User: The target is the ribosomal processing cysteine protease Prp from an unclassified Spirochaetota bacterium, possibly just one domain of it.

Target sequence: MIDIRLEIRRECLYVRAQGHSLFDKKGQDLVCCAVSTLVDSWFLSSDKLGGGKCEASRKDGFFEAEVSRTEKNDLLFRSLAVSLIPFSEQYPSHIKLCMEEKNGS

Starting minibinder sequence: SNKEELKEHLAVMEARAKFMKKQMPDEFDAAMDVMKGMYVKEFMKFAKEAGLELSEEEAEKLFEKFKEAVKNGDEDITEKMLKLIEELN

The two are predicted to dock like this:
């Protein structure tokens, strides 16, 4: 199971992903591999194309990132959310998705 | 325009699929098939936002063409997909 949290904040866009199979190619199934690739692709695209600041922390079974609010980064983050929603619905035993928009405080 | 946004989303989808092929070349077909439902929903949603309508069956056919194009290393995949979506309407 990979637990993914997406947050839209006033100053940044936030992603957290955690799970024992996160980014671990040994012995994991294709669904978990695909999820890890979606998250990796999102951050790489944000870093290369987003035009703002990107920071990430990566540990065994844990990934956390913040990207600046830019027009491109908003689009990239929305694309990630649009991908993960149906994917998590199709594979609920592999993917738990939580999304939140923080109202400024 | 809304069609410009569709083109941008298709470009994101193309880049993501190419990234997957590079990361998992031997598993690409199987991984894309696992993600078929996701891609079908994306095609339908982004097309609808641009004022273009796709049935689930049409989106599934688009997915198969998209997968083949990425697998073969085709260029202009975003433009090809955009044209196919427009032709269906």
């Amino acid at each position: 199971m990979i637990d993914i949290r997406l947050e839209i904040r006033r100053e940044c866009l936030y992603v957290r992903a955690q799970g024992h199979s996160l980014f671990d190619k040994k012995g994991q199934d294709l669904v978990c591999c695909a999820v890890s690739t979606l998250v990796d692709s999102w951050f790489l695209s944000s870093d290369k194309l987003g035009g703002g600041k990107c920071e990430a922390s990566r540990k065994d079974g844990f990934f956390e990132a913040e990207v600046s609010r830019t027009e491109k980064n908003d689009l990239l983050f929305r694309s990630l959310a649009v991908s993960l929603i149906p994917f998590s619905e199709q594979y609920p035993s592999h993917i738990k998705l939580c999304m939140e928009e923080k109202n400024g405080s | 325009s809304n069609k410009e946004e569709l083109k941008e989303h298709l470009a994101v989808m193309e880049a993501r699929a190419k990234f997957m092929k590079k990361q998992m070349p031997d598993e690409f077909d199987a991984a894309m098939d696992v993600m078929k439902g996701m891609y079908v929903k994306e095609f339908m949603k982004f097309a609808k936002e641009a004022g273009l309508e796709l049935s689930e069956e049409e989106a599934e056919k688009l997915f198969e063409k998209f997968k083949e194009a990425v697998k073969n290393g085709d260029e202009d995949i975003t433009e090809k997909m955009l044209k196919l979506i427009e032709e269906l309407n």

Where does the binder sit?

Model: Its first two helices lie against a mostly helical surface. The target offers nonpolar side chains such as Leu30, Leu38, Val82 and Phe87, alongside polar Ser41 and Ser83 and positively charged Lys72 and Arg78. All structures and outcomes here are computed predictions, untested by experiment.

User: Each round alters the parent, the best binder so far. What comes of histidine in place of Ala31, leucine in place of Val34 and aspartate in place of Glu42?

Model: That ranks far lower, with no reliable binding pose. In the parent, Val34 nestles among the target's Leu30, Val31, Phe87 and Tyr91, Ala31 grazes Leu30, and Glu42 hydrogen-bonds to Ser83. Crowding or lost reach could be responsible, but the replacements cannot be separated.

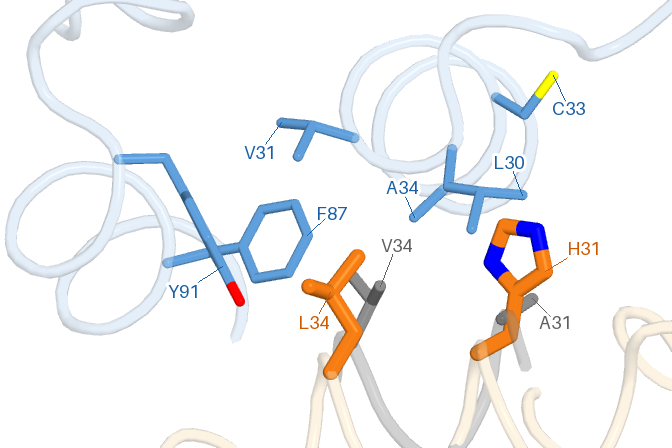
Leucine in place of Val34 and histidine in place of Ala31 near the target's Leu30, Phe87 and Tyr91, with old side chains gray, new ones orange and target residues blue. Only one of the repeated predictions is pictured each time, with dashes for its possible hydrogen bonds; the text follows the consensus of the predictions, so the two can differ.

User: How about asparagine in place of Phe19 and tyrosine in place of Phe46?

Model: The pair is predicted to bind worse. Phe19 covers the target's Thr37, Asp40, Ser41 and Leu44, whereas asparagine only hydrogen-bonds to Ser41. Tyrosine keeps the contact with target Val82, so lost ring packing seems the likelier cause. The binder's Glu8 also loses its salt bridge to Lys72.

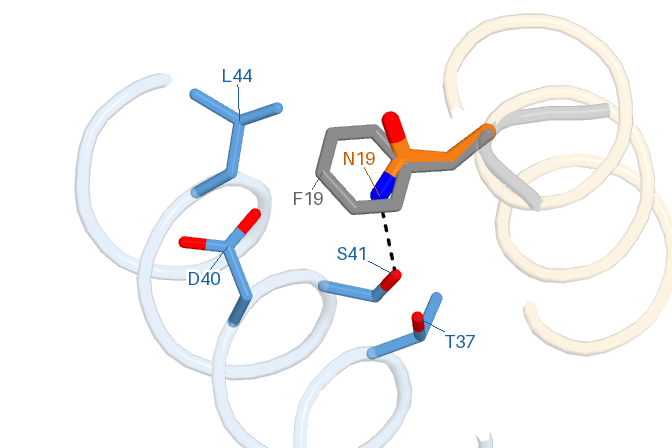
Asparagine in place of Phe19, beside the target's Thr37, Asp40, Ser41 and Leu44.

User: And glutamine in place of Arg16, arginine in place of Glu27 and valine in place of Lys45?

Model: These are expected to enhance affinity, and all three enter the new parent. Valine removes a positive charge near the target's Arg78, plausibly easing repulsion, though it hardly reaches Val82. Gln16 keeps target Leu38 while giving up Ser41 and Ser83, and Arg27 still rests on Leu30. No replacement can be credited individually.

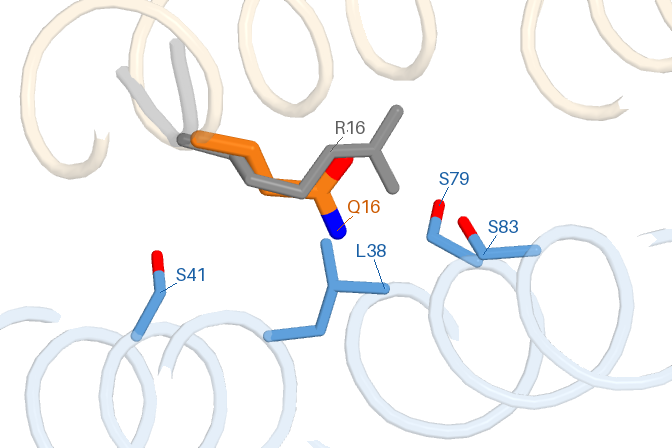
Glutamine in place of Arg16, with the target's Leu38, Ser41, Ser79 and Ser83.

User: What about leucine in place of Phe19 and isoleucine in place of Lys41?

Model: They are predicted to diminish binding sharply. Leucine retains the target's Thr37, Asp40 and Ser41 but misses Leu44, while isoleucine meets Pro86 as lysine did. The binder's Glu8 and His9 also lose contacts. Perhaps nonpolar character cannot substitute for the ring's reach, though isoleucine may share the blame.

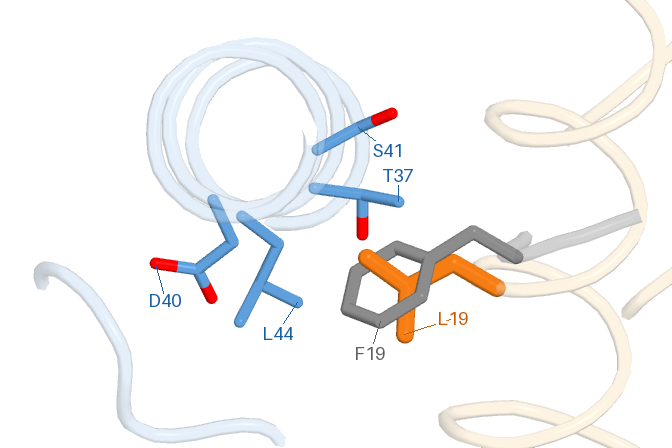
Leucine in place of Phe19, facing the target's Thr37, Asp40, Ser41 and Leu44.

User: Suppose we put serine in place of Phe19, tryptophan in place of Met35 and serine in place of Glu49?

Model: The design ranks much lower and has no dependable pose. It removes the ring and Glu49's salt bridge to target Arg78, and adds bulk where Met35 fits against the target's Ala34 and Phe87. Any of these could matter.

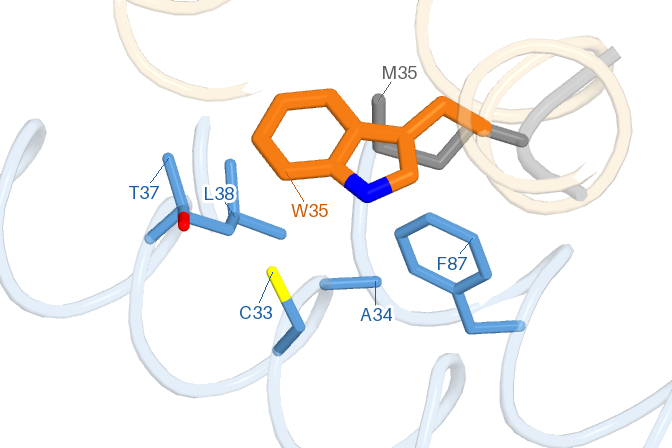
Tryptophan in place of Met35, near the target's Ala34, Leu38 and Phe87.

User: What follows from asparagine in place of Phe19 with phenylalanine in place of Val34?

Model: Binding is predicted to be far worse, and the model cannot place the binder reliably. The earlier Asn19 variant still docked, which suggests that a ring overfills Val34's niche by the target's Leu30 and Tyr91, although the parents differ.

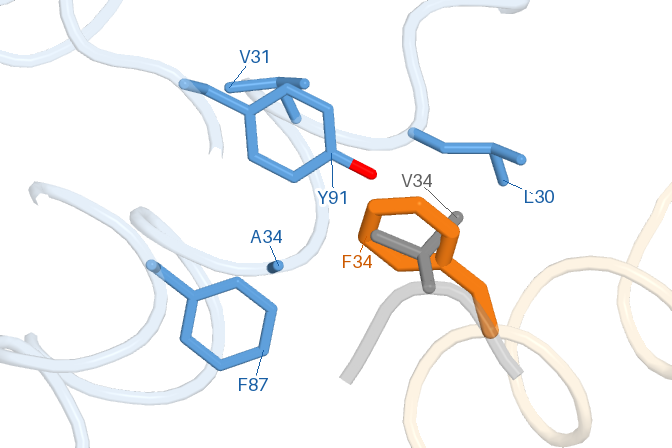
Phenylalanine in place of Val34, among the target's Leu30, Val31, Phe87 and Tyr91.

User: And asparagine in place of Met24 alone?

Model: It is predicted to boost binding and is carried forward. This loop residue touches the target's Cys33 either way. The gains lie nearby: the binder's Met20 and Arg27 now reach Cys33, and Gln23 forms a backbone hydrogen bond with target Lys25. A smaller residue suited to turns may let the loop settle closer.

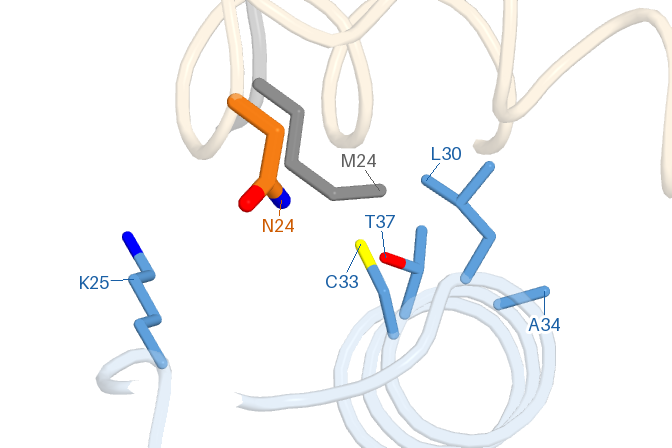
Asparagine in place of Met24, near the target's Lys25, Leu30 and Cys33.

User: How does aspartate in place of both Met38 and Glu42 fare?

Model: It ranks far lower, without a trustworthy pose. Met38 lies against the target's Leu38, Ser83 and Phe87, a largely nonpolar patch where burying a charge is probably costly. Asp42 may also be too short to keep glutamate's hydrogen bonds to Ser83.

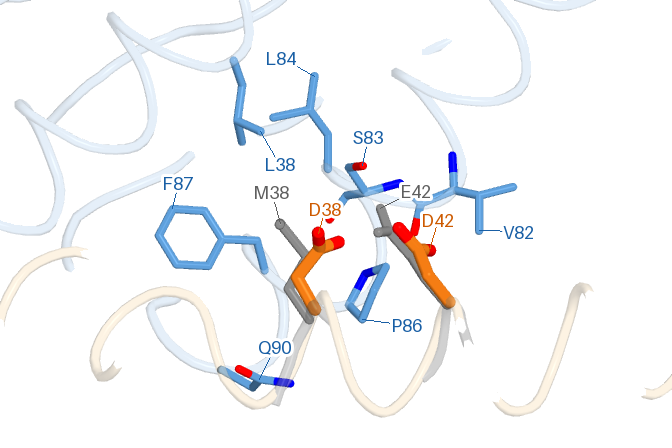
Aspartate in place of Met38 and Glu42, laid onto the earlier design's pose near the target's Leu38, Ser83 and Phe87.

User: What of alanine in place of Val12, proline in place of Arg27 and glutamine in place of Glu42?

Model: Together they are expected to reduce affinity greatly, and no convincing pose emerges. In the parent, Val12 touches the target's Ser79, Arg27 hydrogen-bonds to Gln28, and Glu42 engages Val82 and Ser83. Proline cannot make arginine's side-chain bonds and might distort the helix, but its effect is not isolated.

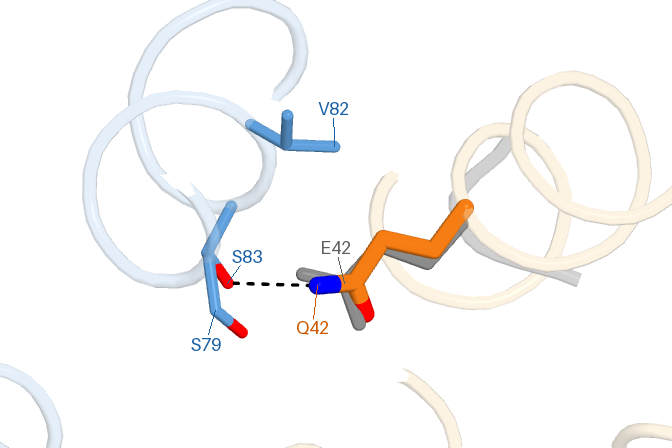
Glutamine in place of Glu42, beside the target's Ser79, Val82 and Ser83.

User: What does valine in place of Met35 do?

Model: It is predicted to bind worse. The shorter, branched side chain keeps the target's Phe87 but loses Ala34, and the binder's Met20 slips off Cys33 and Ala34. Methionine's length seems to help fill this space.

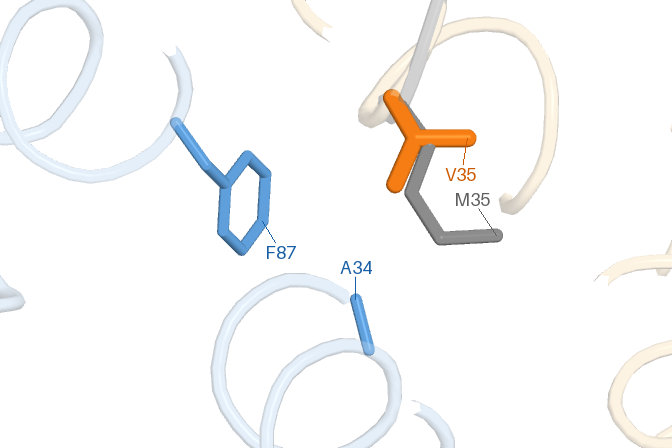
Valine in place of Met35, with the target's Ala34 and Phe87.

User: And tyrosine in place of Met35?

Model: That ranks much lower, leaving the pose uncertain. A rigid ring with a hydroxyl probably fits poorly by the target's Ala34 and Phe87. Taken with valine and tryptophan, this suggests a need for reach and flexibility without bulk.

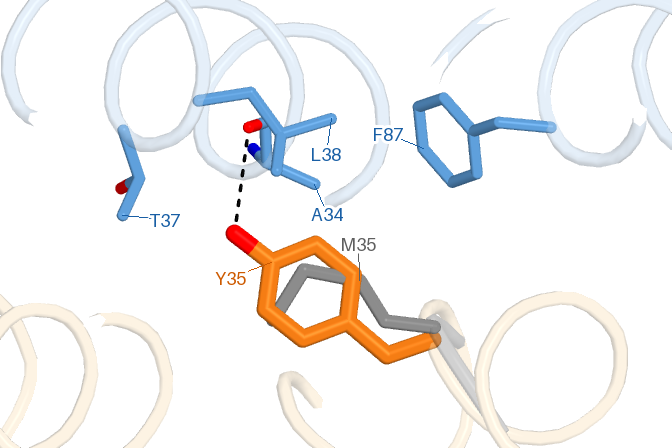
Tyrosine in place of Met35, near the target's Ala34, Thr37, Leu38 and Phe87.

User: How about glutamine in place of His9 and asparagine in place of Arg27?

Model: The combination is expected to reduce affinity. Gln9 preserves the hydrogen bond to target Ser79 but leaves Leu75. Asn27 keeps target Leu30 but loses Gln28 and Cys33, presumably for lack of length. Either loss could contribute.

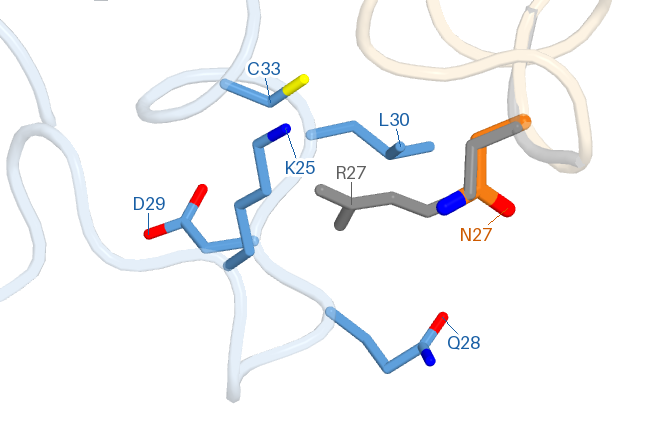
Asparagine in place of Arg27, beside the target's Gln28, Leu30 and Cys33.

User: What happens with tryptophan in place of both Phe46 and Glu49?

Model: Predicted binding is much diminished. Trp46 meets the target's Val82 just as phenylalanine did, while Trp49 only brushes Arg78 and cannot form a salt bridge. The binder's Glu42 also leaves Val82. Added bulk apparently does not make up for the missing charge.

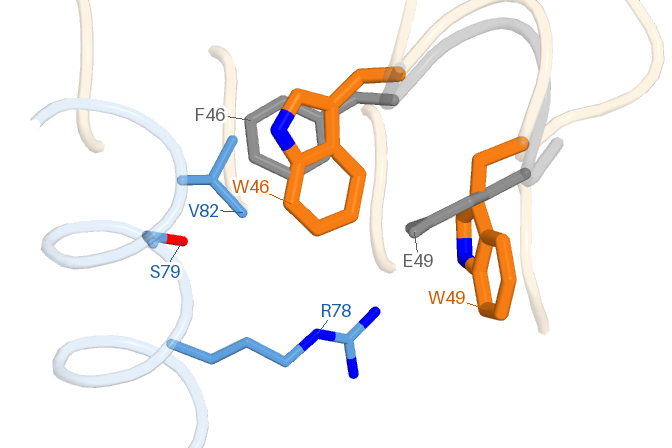
Tryptophan in place of Phe46 and Glu49, with the target's Arg78, Ser79 and Val82.

User: And asparagine in place of Gly37?

Model: It ranks about the same, so the parent stays. Asparagine rests against the target's Gln90, which glycine scarcely reaches, but the extra contact brings no evident benefit.

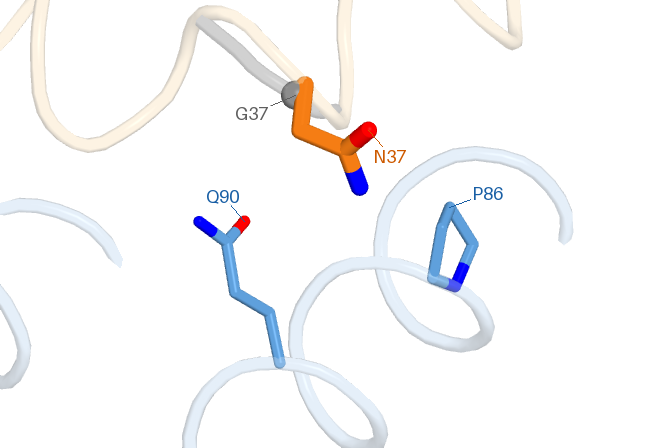
Asparagine in place of Gly37, near the target's Pro86 and Gln90.

User: What about serine in place of Glu49 by itself?

Model: This is predicted to bind worse. Short, uncharged serine loses the salt bridge to target Arg78 and makes no lasting contact. The binder's Glu5 pairs with Arg78 instead, apparently without fully compensating.

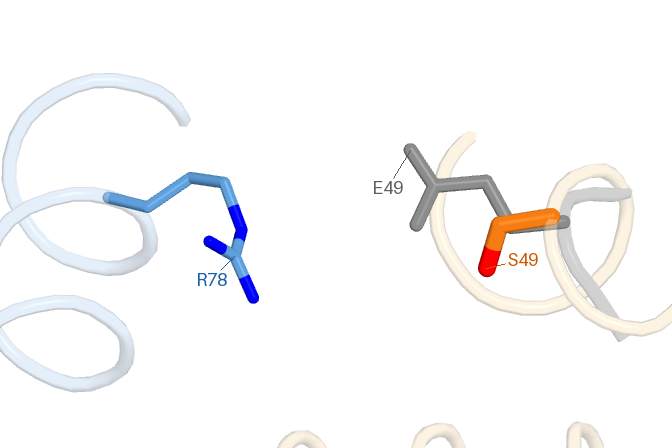
Serine in place of Glu49, with the target's Arg78.

User: And alanine in place of Glu49?

Model: Alanine ranks far lower. The bridge to target Arg78 goes again, and the binder's His9, Arg27 and Glu42 each lose some packing, although Met38 gains a backbone hydrogen bond with target Gln90. No substitute salt bridge appears, which may explain the steeper drop than with serine.

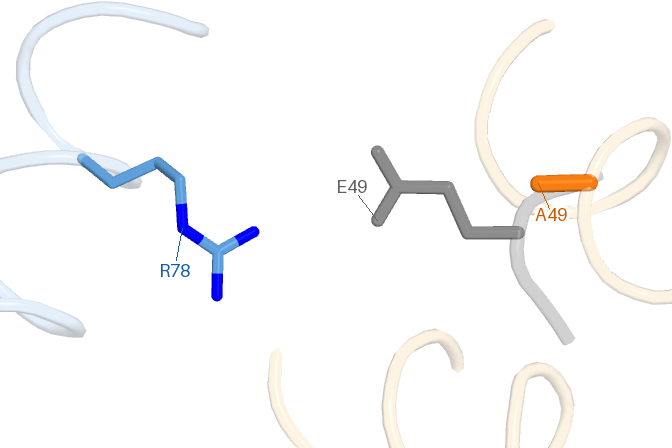
Alanine in place of Glu49, with the target's Arg78.

User: What comes of leucine in place of Met20 and methionine in place of Glu42?

Model: The pair is predicted to boost binding and becomes the parent. Met42 gives up hydrogen bonds to target Ser83 but still lies against it and Val82, which the binder's Val45 now also contacts firmly. Leu20 only skims the target's Cys33 and Thr37, where methionine sat closer. Nonpolar packing around Val82 may explain the gain, but neither replacement appears alone.

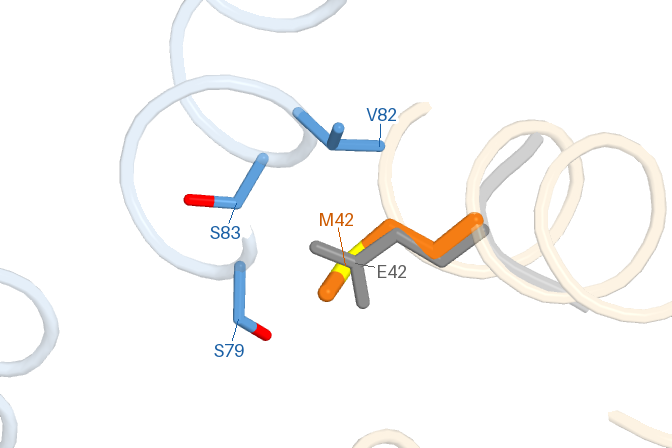
Methionine in place of Glu42, beside the target's Ser79, Val82 and Ser83.

User: Which design is best overall?

Model: That one, carrying Gln16, Leu20, Asn24, Arg27, Met42 and Val45. It ranks far higher than the start, with a confidently predicted interface.

Final sequence: SNKEELKEHLAVMEAQAKFLKKQNPDRFDAAMDVMKGMYVKMFMVFAKEAGLELSEEEAEKLFEKFKEAVKNGDEDITEKMLKLIEELN

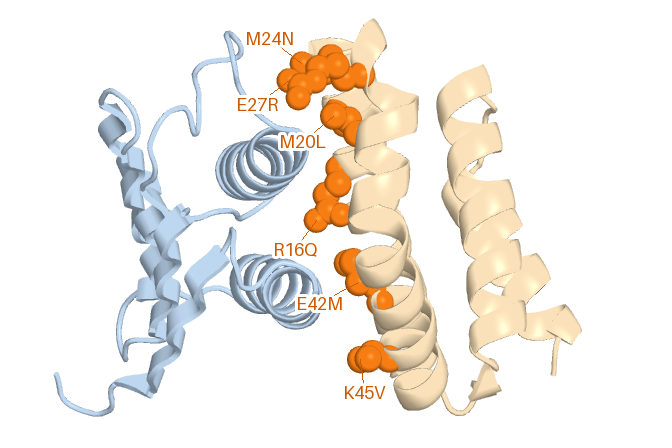
The whole final complex, with the target pale blue, the binder pale orange and side chains that differ from the start as orange spheres.

User: So what does this target want from a binder?

Model: The predictions favor a closely fitted nonpolar center with complementary charges at its edge. On the binder, that means a ring at Phe19 reaching target Leu44, compact Val34 by target Leu30 and Tyr91, and flexible Met35 and Met38 against target Phe87. Met42, Val45 and Phe46 cover the target's Val82. Acidic Glu49 pairs with target Arg78, and Glu8 with Lys72. Around the binder's loop, small polar Asn24 and long Arg27 suit the region near the target's Gln28 and Cys33.

Single replacements argue most directly for keeping Met35, Glu49 and Asn24, and against valine or tyrosine at binder position 35 or small neutral residues at 49. Evidence from combined replacements is less certain, but it discourages shrinking Phe19, enlarging Val34, burying a charge at binder position 38, shortening Arg27, or putting a positive charge beside the target's Arg78.